A leucine ends the chain of the target, a DUF493 domain-containing protein from Planctopirus, and lies in a binding site made of β-strands, neighbouring loops and some helical surface. The binder is a helical minibinder of 84 residues.

The target sequence, which may be one domain of the protein, is: METFPALELLEAMHSFPCVFTFKVIGKAENDFPSRILTAIQSELDHPEVPKHSIRETKQGRHVSLTVEPMVQSSYHVLAIYRKIQTVEGLVMLL

The starting binder sequence is: SKRELKELLRDIGEDVAGMMPDPAAIARDFRRIVAAVDRGLGATLAAIERLRRNPAMNAGGLSRMQRERLYAQLAAIAREYLTQ

Co-folded model of the target and the binder:
Amino acid sequence: METFPALELLEAMHSFPCVFTFKVIGKAENDFPSRILTAIQSELDHPEVPKHSIRETKQGRHVSLTVEPMVQSSYHVLAIYRKIQTVEGLVMLL
Amino acid sequence: SKRELKELLRDIGEDVAGMMPDPAAIARDFRRIVAAVDRGLGATLAAIERLRRNPAMNAGGLSRMQRERLYAQLAAIAREYLTQ
Repeated sequence: METFPALELLEAMHSFPCVFTFKVIGKAENDFPSRILTAIQSELDHPEVPKHSIRETKQGRHVSLTVEPMVQSSYHVLAIYRKIQTVEGLVMLL
Repeated sequence: SKRELKELLRDIGEDVAGMMPDPAAIARDFRRIVAAVDRGLGATLAAIERLRRNPAMNAGGLSRMQRERLYAQLAAIAREYLTQ
């Protein structure tokens, strides 16, 4: 049930290179935020952690991340989406 | 189970509301989605559609692409839990 944005839509709506916003929700366990950031960073050309923010739910069951790396192309966006999809605990990837 | 789905939807709703400029503006629609679970898949999908039509969803925080992905993934989660 995993879906990714259509390549044509990404190209139509963005001028690459650009900052792209990933919004990720997952279980608040096993260092999920760090694992997401590591997954995204592995697809970037530099060692720096991208700009991000983290929000936890009141009950502490789930966490959301907003991560804003510079991306080079629509294919780069899809590669990052694909990498995020491999992280255990993922609930929703927008 | 319906209980698990409701817990998940409450947490997703809290996370999504936190992404929005005015969390309260959509919180009622998420509560309606949670409540609809007890009435079954059709009611739940209808409540998701109500969220989609809420103008506050267009106020920023999520792009149009991200909003469409949200509605699709909410529907898919509902189907997964309510048809198994």

All structures and changes in binding described here come from computational prediction, and none is a laboratory measurement. Binder helix 1 initially lies against target strand residues K23, I25, H62 and S64 and the loop bearing T57, K58 and R61. Binder helix 5 covers the target's two termini, including P5 and M92 to L94. Mutations are always in the binder, and each mutant is compared with the parent, the best design up to that point.

R69Y/L74M, in helix 5, is far less likely to bind, by the model. The parent's R69 hydrogen-bonds to the backbone of target T3, L93 and L94 and rests against P5, Y81 and L94. Tyrosine exchanges this network for contact with target F4 and a hydrogen bond to Q85, while M74 only grazes M92, which leucine contacts firmly. Binder D11 also loses its salt bridge to target R61. The lost arginine network is a plausible cause, and the starting design remains the parent.

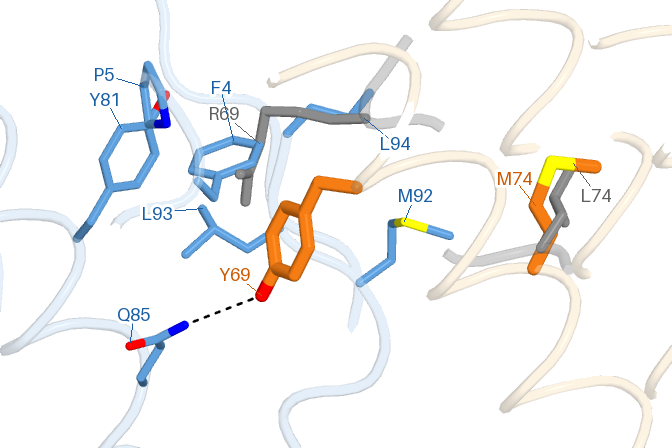
R69Y/L74M is shown near target F4, Y81, Q85 and M92 to L94, with old side chains in gray, new ones in orange and target residues in blue. Here and below, any dashes link polar atoms that lie close in one sampled model; the text goes by what most predictions agree on, which may be fewer bonds.

The model rates E7Q/T44V more likely to bind. In helix 1, E7 scarcely reaches target R61, whereas the neutral Q7 settles against it. Position 44, in helix 3, has no stable target contact as either residue. The contacts offer little explanation for the gain, particularly as a charge complementary to R61 is removed. Both mutations are carried forward.

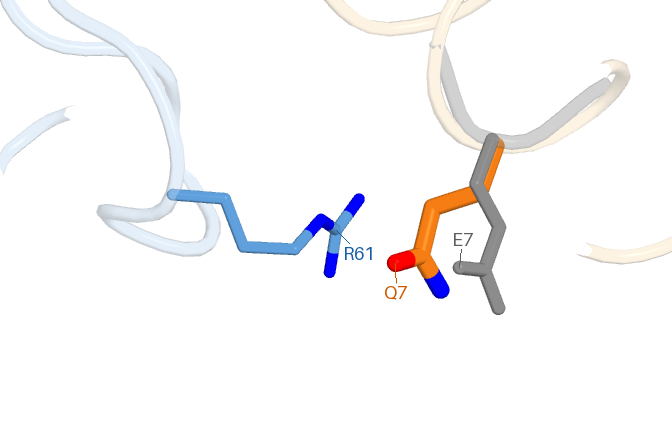
E7Q is shown beside target R61.

E14Q/D15W, in helix 1, is also predicted to be more likely to bind. Q14 does what glutamate does, lying against target T57 and K58 and hydrogen-bonding to the K58 backbone. D15 reaches only target I25 and S64, but tryptophan extends to K23, V24, M92 and L94 as well. The indole probably helps by covering a largely nonpolar strand surface that suits a small charged group poorly, although its effect is not isolated. The parent is now E7Q/E14Q/D15W/T44V.

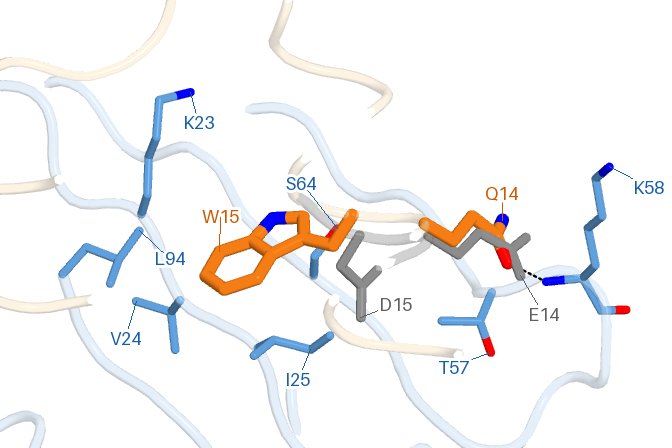
E14Q/D15W is shown with target K23, V24, I25, T57, K58, S64 and L94.

Q14E/M65Q leaves the modelled likelihood of binding about the same. The restored glutamate makes the same contacts as glutamine, consistent with tryptophan supplying the previous gain. At the near end of helix 5, Q65 retains target L9 but releases P5, and binder R69 loses some of its backbone hydrogen bonds without evident cost. Neither mutation is kept.

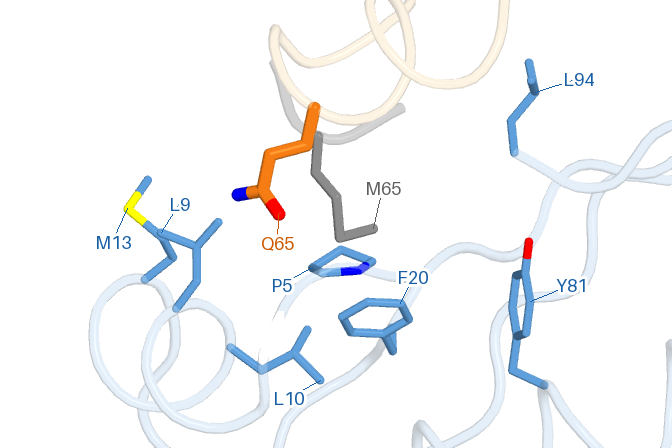
M65Q is shown among target P5, L9, L10, F20 and Y81.

With D11L/W15F, binding becomes much less likely in the model. The parent's D11 forms a salt bridge with target R61 and a hydrogen bond with H62. Leucine still touches target T57 and H62 but can form neither polar interaction. F15 keeps I25 and S64 and shifts toward R55 and V63, leaving M92 and L94. Either mutation could contribute, and both are discarded.

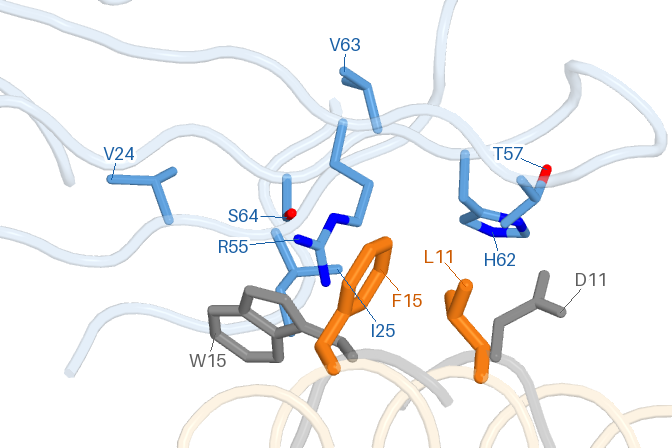
D11L/W15F is shown with target I25, R55, T57, H62, V63 and S64.

W15V/Q66I is less likely to bind, by the model. The short valine reaches only target I25 and S64, giving up most of the surface under the indole. In helix 5, I66 stays against target L94 but lacks the amide through which Q66 hydrogen-bonds to the T21 backbone. Reduced coverage and the missing bond are both reasonable explanations. The parent stands.

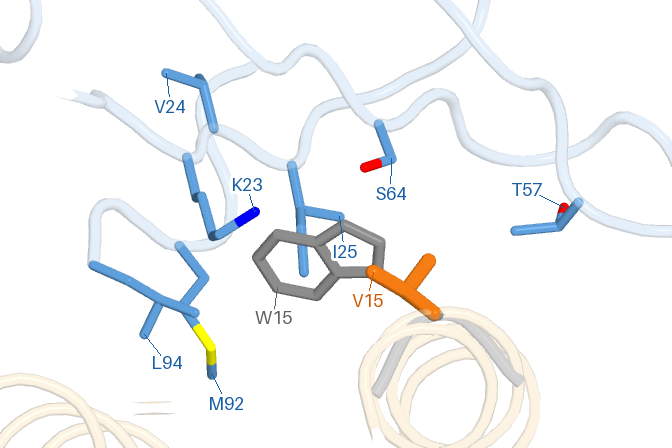
W15V is shown with target K23, V24, I25, S64, M92 and L94.

For Q73M/A76L, in helix 5, the model lowers the likelihood of binding. M73 lies against target M92 and L93 but cannot reproduce the hydrogen bond from Q73 to the L93 backbone. L76 reaches target M1, where the parent's alanine has no persistent contact. Across the interface, binder Q14 draws away from T57 and K58. The added nonpolar contact apparently fails to offset these losses, and the mutant is dropped.

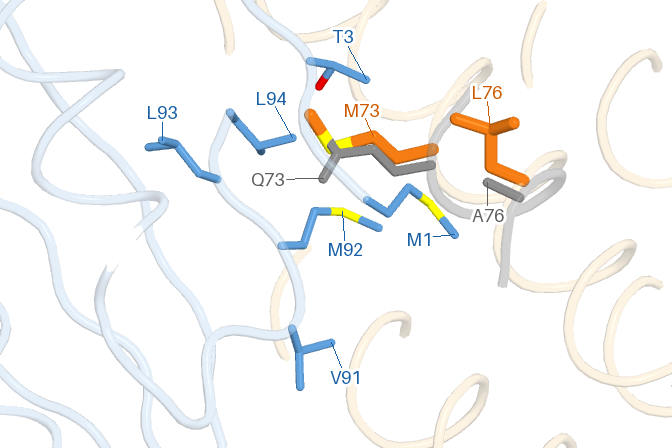
Q73M/A76L is shown with target M1, T3 and V91 to L94.

R69Y/I77V makes predicted binding far less likely. Here tyrosine fills the site well, touching target T3, F4, P5, Y81, L93 and L94 and hydrogen-bonding to Q85 and the T3 backbone. The bonds to the L93 and L94 backbone are nevertheless absent. V77, further along helix 5, hardly reaches target M1, and binder Q14 loses its loop contacts. Both tyrosine mutants thus suggest that bulk cannot replace a guanidinium group, which donates hydrogen bonds and may complement the target's terminal carboxylate. The parent is unchanged.

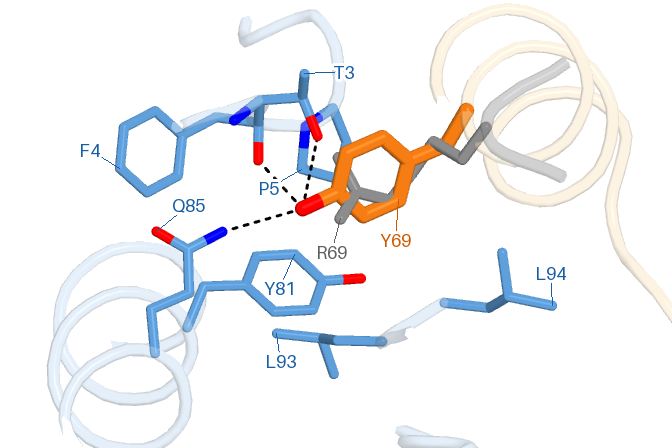
R69Y is shown with target T3, F4, P5, Y81, Q85, L93 and L94.

The model finds Q14M/Q66G less likely to bind. M14 merely brushes target K58, without the backbone hydrogen bond or the T57 contact. G66 gives up the bond to target T21 and most contact with L94, and binder R69 loses its bond to the L94 backbone. Glycine may also destabilize helix 5. As in the Q66I mutant, a decline accompanies removal of the amide at 66, and these mutations are not retained.

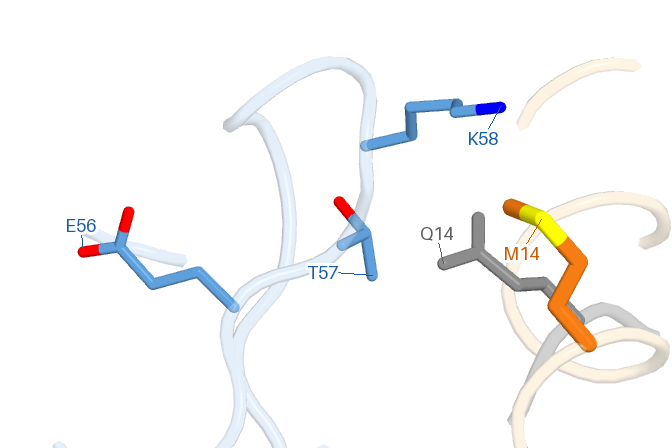
Q14M is shown beside target E56, T57 and K58.

W15L/M65R is about as likely to bind as the parent, by the model. L15 keeps target I25 and S64 and trades the rest of the tryptophan footprint for R55, E56, T57, H62 and V63. R65 touches target P5 and F20 and adds hydrogen bonds to Y81 and the L94 backbone. Leucine may be an adequate substitute, or the new arginine may compensate for it. With no net gain, the parent stays.

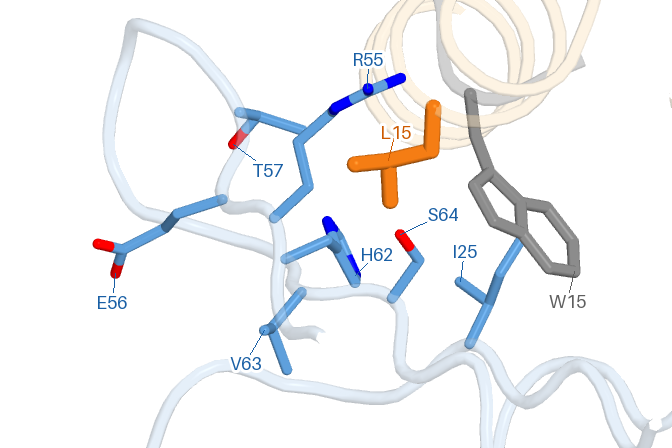
W15L is shown with target I25, R55 to T57 and H62 to S64.

Q7E/Q14F has little effect on the predicted likelihood of binding. E7 matches glutamine, lying against target R61 and hydrogen-bonding to it through the binder backbone, which leaves the earlier gain from E7Q/T44V unexplained. F14 rests on target T57 and K58 without the hydrogen bond to K58, so that bond appears dispensable. The mutant is not adopted.

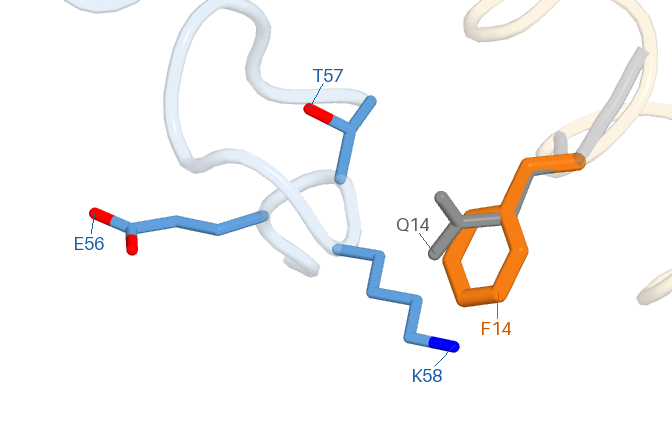
Q14F is shown beside target E56, T57 and K58.

According to the model, D11Y/M65I is less likely to bind. Y11 reaches target I25, H62, V63 and S64, hydrogen-bonding to S64 and the R55 backbone, but forfeits the R61 salt bridge and the H62 hydrogen bond. Binder Q7 and Q14 also loosen from the adjacent loop. I65 keeps target P5 and L9 and adds M13. The new contacts seem not to replace the aspartate's polar pairing, and the parent is retained.

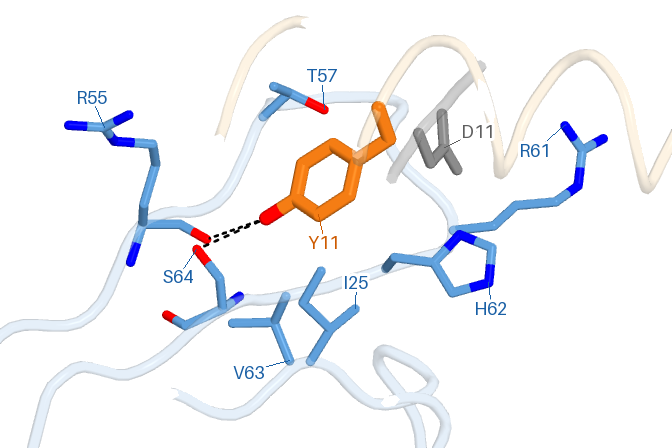
D11Y is shown with target I25, R55, T57 and R61 to S64.

R69D/L70Q is far less likely to bind in the model, which cannot place it reliably on the target. Its contacts are therefore unknown. On chemical grounds, a short, negative aspartate is ill suited to the backbone oxygens around R69, and glutamine puts a polar group where L70, its helix 5 neighbour, meets target M92 and L94. Both mutations are rejected.

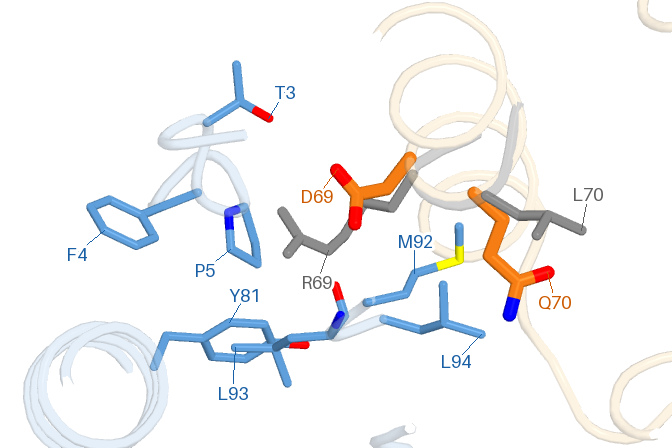
R69D/L70Q is overlaid on the parent's pose, with target T3, P5, Y81 and M92 to L94.

D11S/L70W likewise makes binding much less likely, by the model, and its position on the target is uncertain. Serine cannot form the salt bridge to target R61, and tryptophan may be too large for the space beside M92 and L94. Without a dependable structure, both explanations remain tentative. The parent carries on.

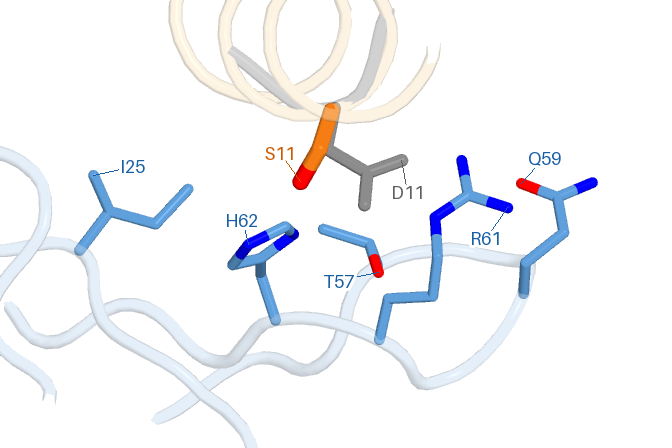
D11S is overlaid on the parent's pose, with target I25, T57, Q59, R61 and H62.

The computed likelihood of binding is essentially unchanged for Q14W/L70F. W14 lies along target R55, E56 and T57 instead of bonding to K58, again suggesting a permissive position. F70 preserves leucine's contacts with target M92 and L94, so this nonpolar patch appears to accept a phenyl ring. Neither mutation is carried forward.

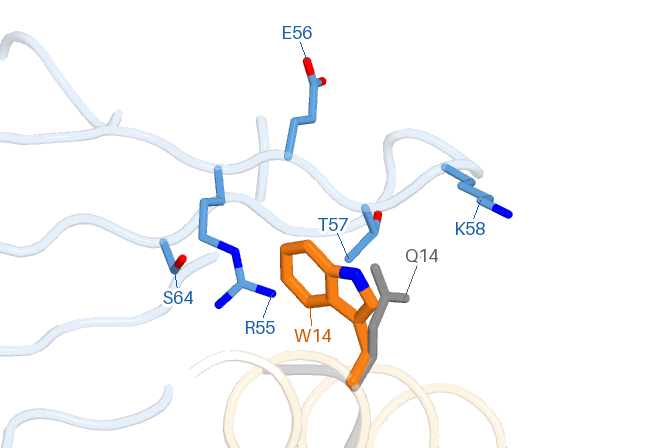
Q14W is shown with target R55 to K58 and S64.

L8F/Q73E is predicted to be far less likely to bind. In helix 1, F8 keeps target V91 but loses H62. E73 stays against target M92 without bonding to the L93 backbone, plausibly because a carboxylate cannot donate a hydrogen bond as an amide can. Binder D11 and Q14 also lose T57. That L93 bond is missing in both Q73 mutants, although F8 may share responsibility here. The parent is kept.

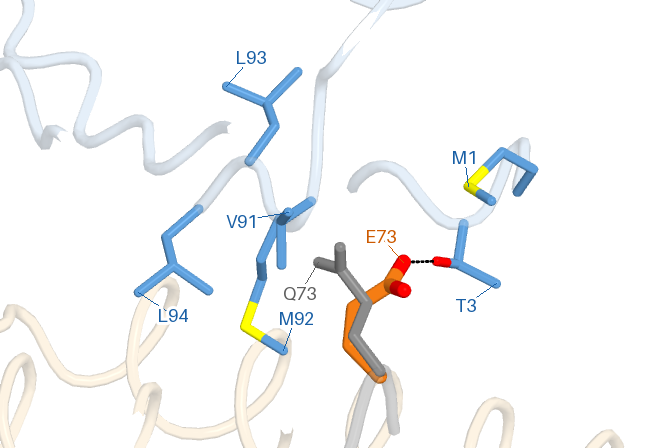
Q73E is shown with target M1, T3 and V91 to L94.

For M65Y/R69D, the model makes binding much less likely. Y65 touches target P5 and hydrogen-bonds to the F4 backbone, but D69 makes only marginal contact with T3, L93 and L94. Binder Q66 also releases target T21 and L94. Because position 65 tolerates other changes, loss of the arginine is the likelier cause. This mutant is set aside.

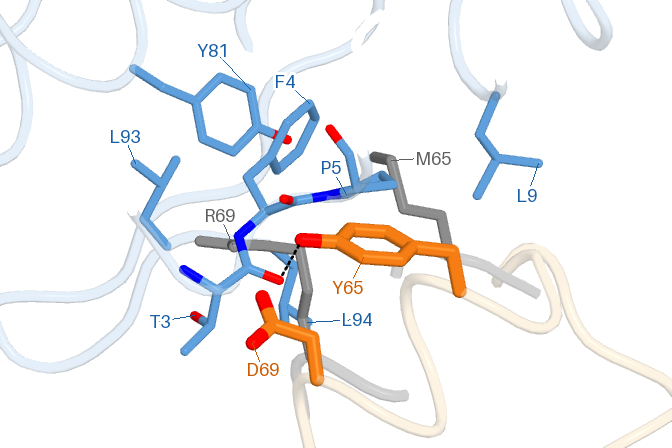
M65Y/R69D is shown with target T3, F4, P5, L9, Y81, L93 and L94.

The best design overall is E7Q/E14Q/D15W/T44V. By the model, it is far more likely to bind than the starting design, and its interface is predicted with confidence.

Its sequence is: SKRELKQLLRDIGQWVAGMMPDPAAIARDFRRIVAAVDRGLGAVLAAIERLRRNPAMNAGGLSRMQRERLYAQLAAIAREYLTQ

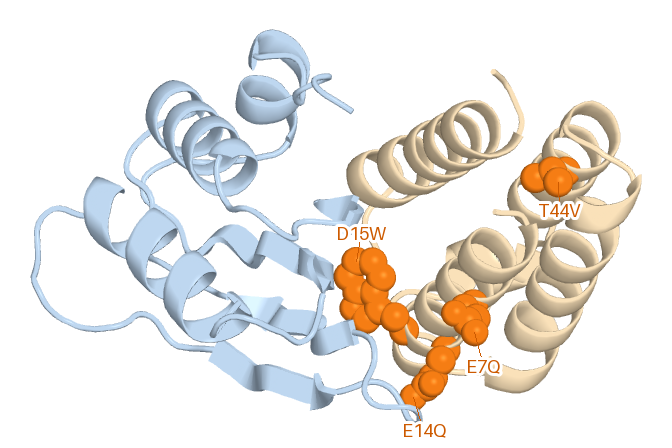
The final complex is shown with the target in pale blue, the binder in pale orange and side chains that differ from the start as orange spheres.

For this target, the predictions favor precise polar contacts flanking a nonpolar centre, with the caveat that every mutant pairs two changes. The clearest preference is for arginine at binder position 69, bonding to the backbone of target T3, L93 and L94. Aspartate is favored at 11, against target R61 and H62, and glutamine at 66 and 73, against the T21 and L93 backbone. Between these anchors, the model favors tryptophan at 15 across target I25, M92 and L94, with leucine a possible alternative alongside R65. Leucine or phenylalanine suits position 70, and the leucines at 8 and 74 and isoleucine at 77 are best retained. Positions 7, 14 and 65 appear more tolerant. The predictions argue against acidic residues at 69 or 73, against shrinking 15 to valine, and against trading the polar anchors for nonpolar or aromatic bulk, even where that adds contact.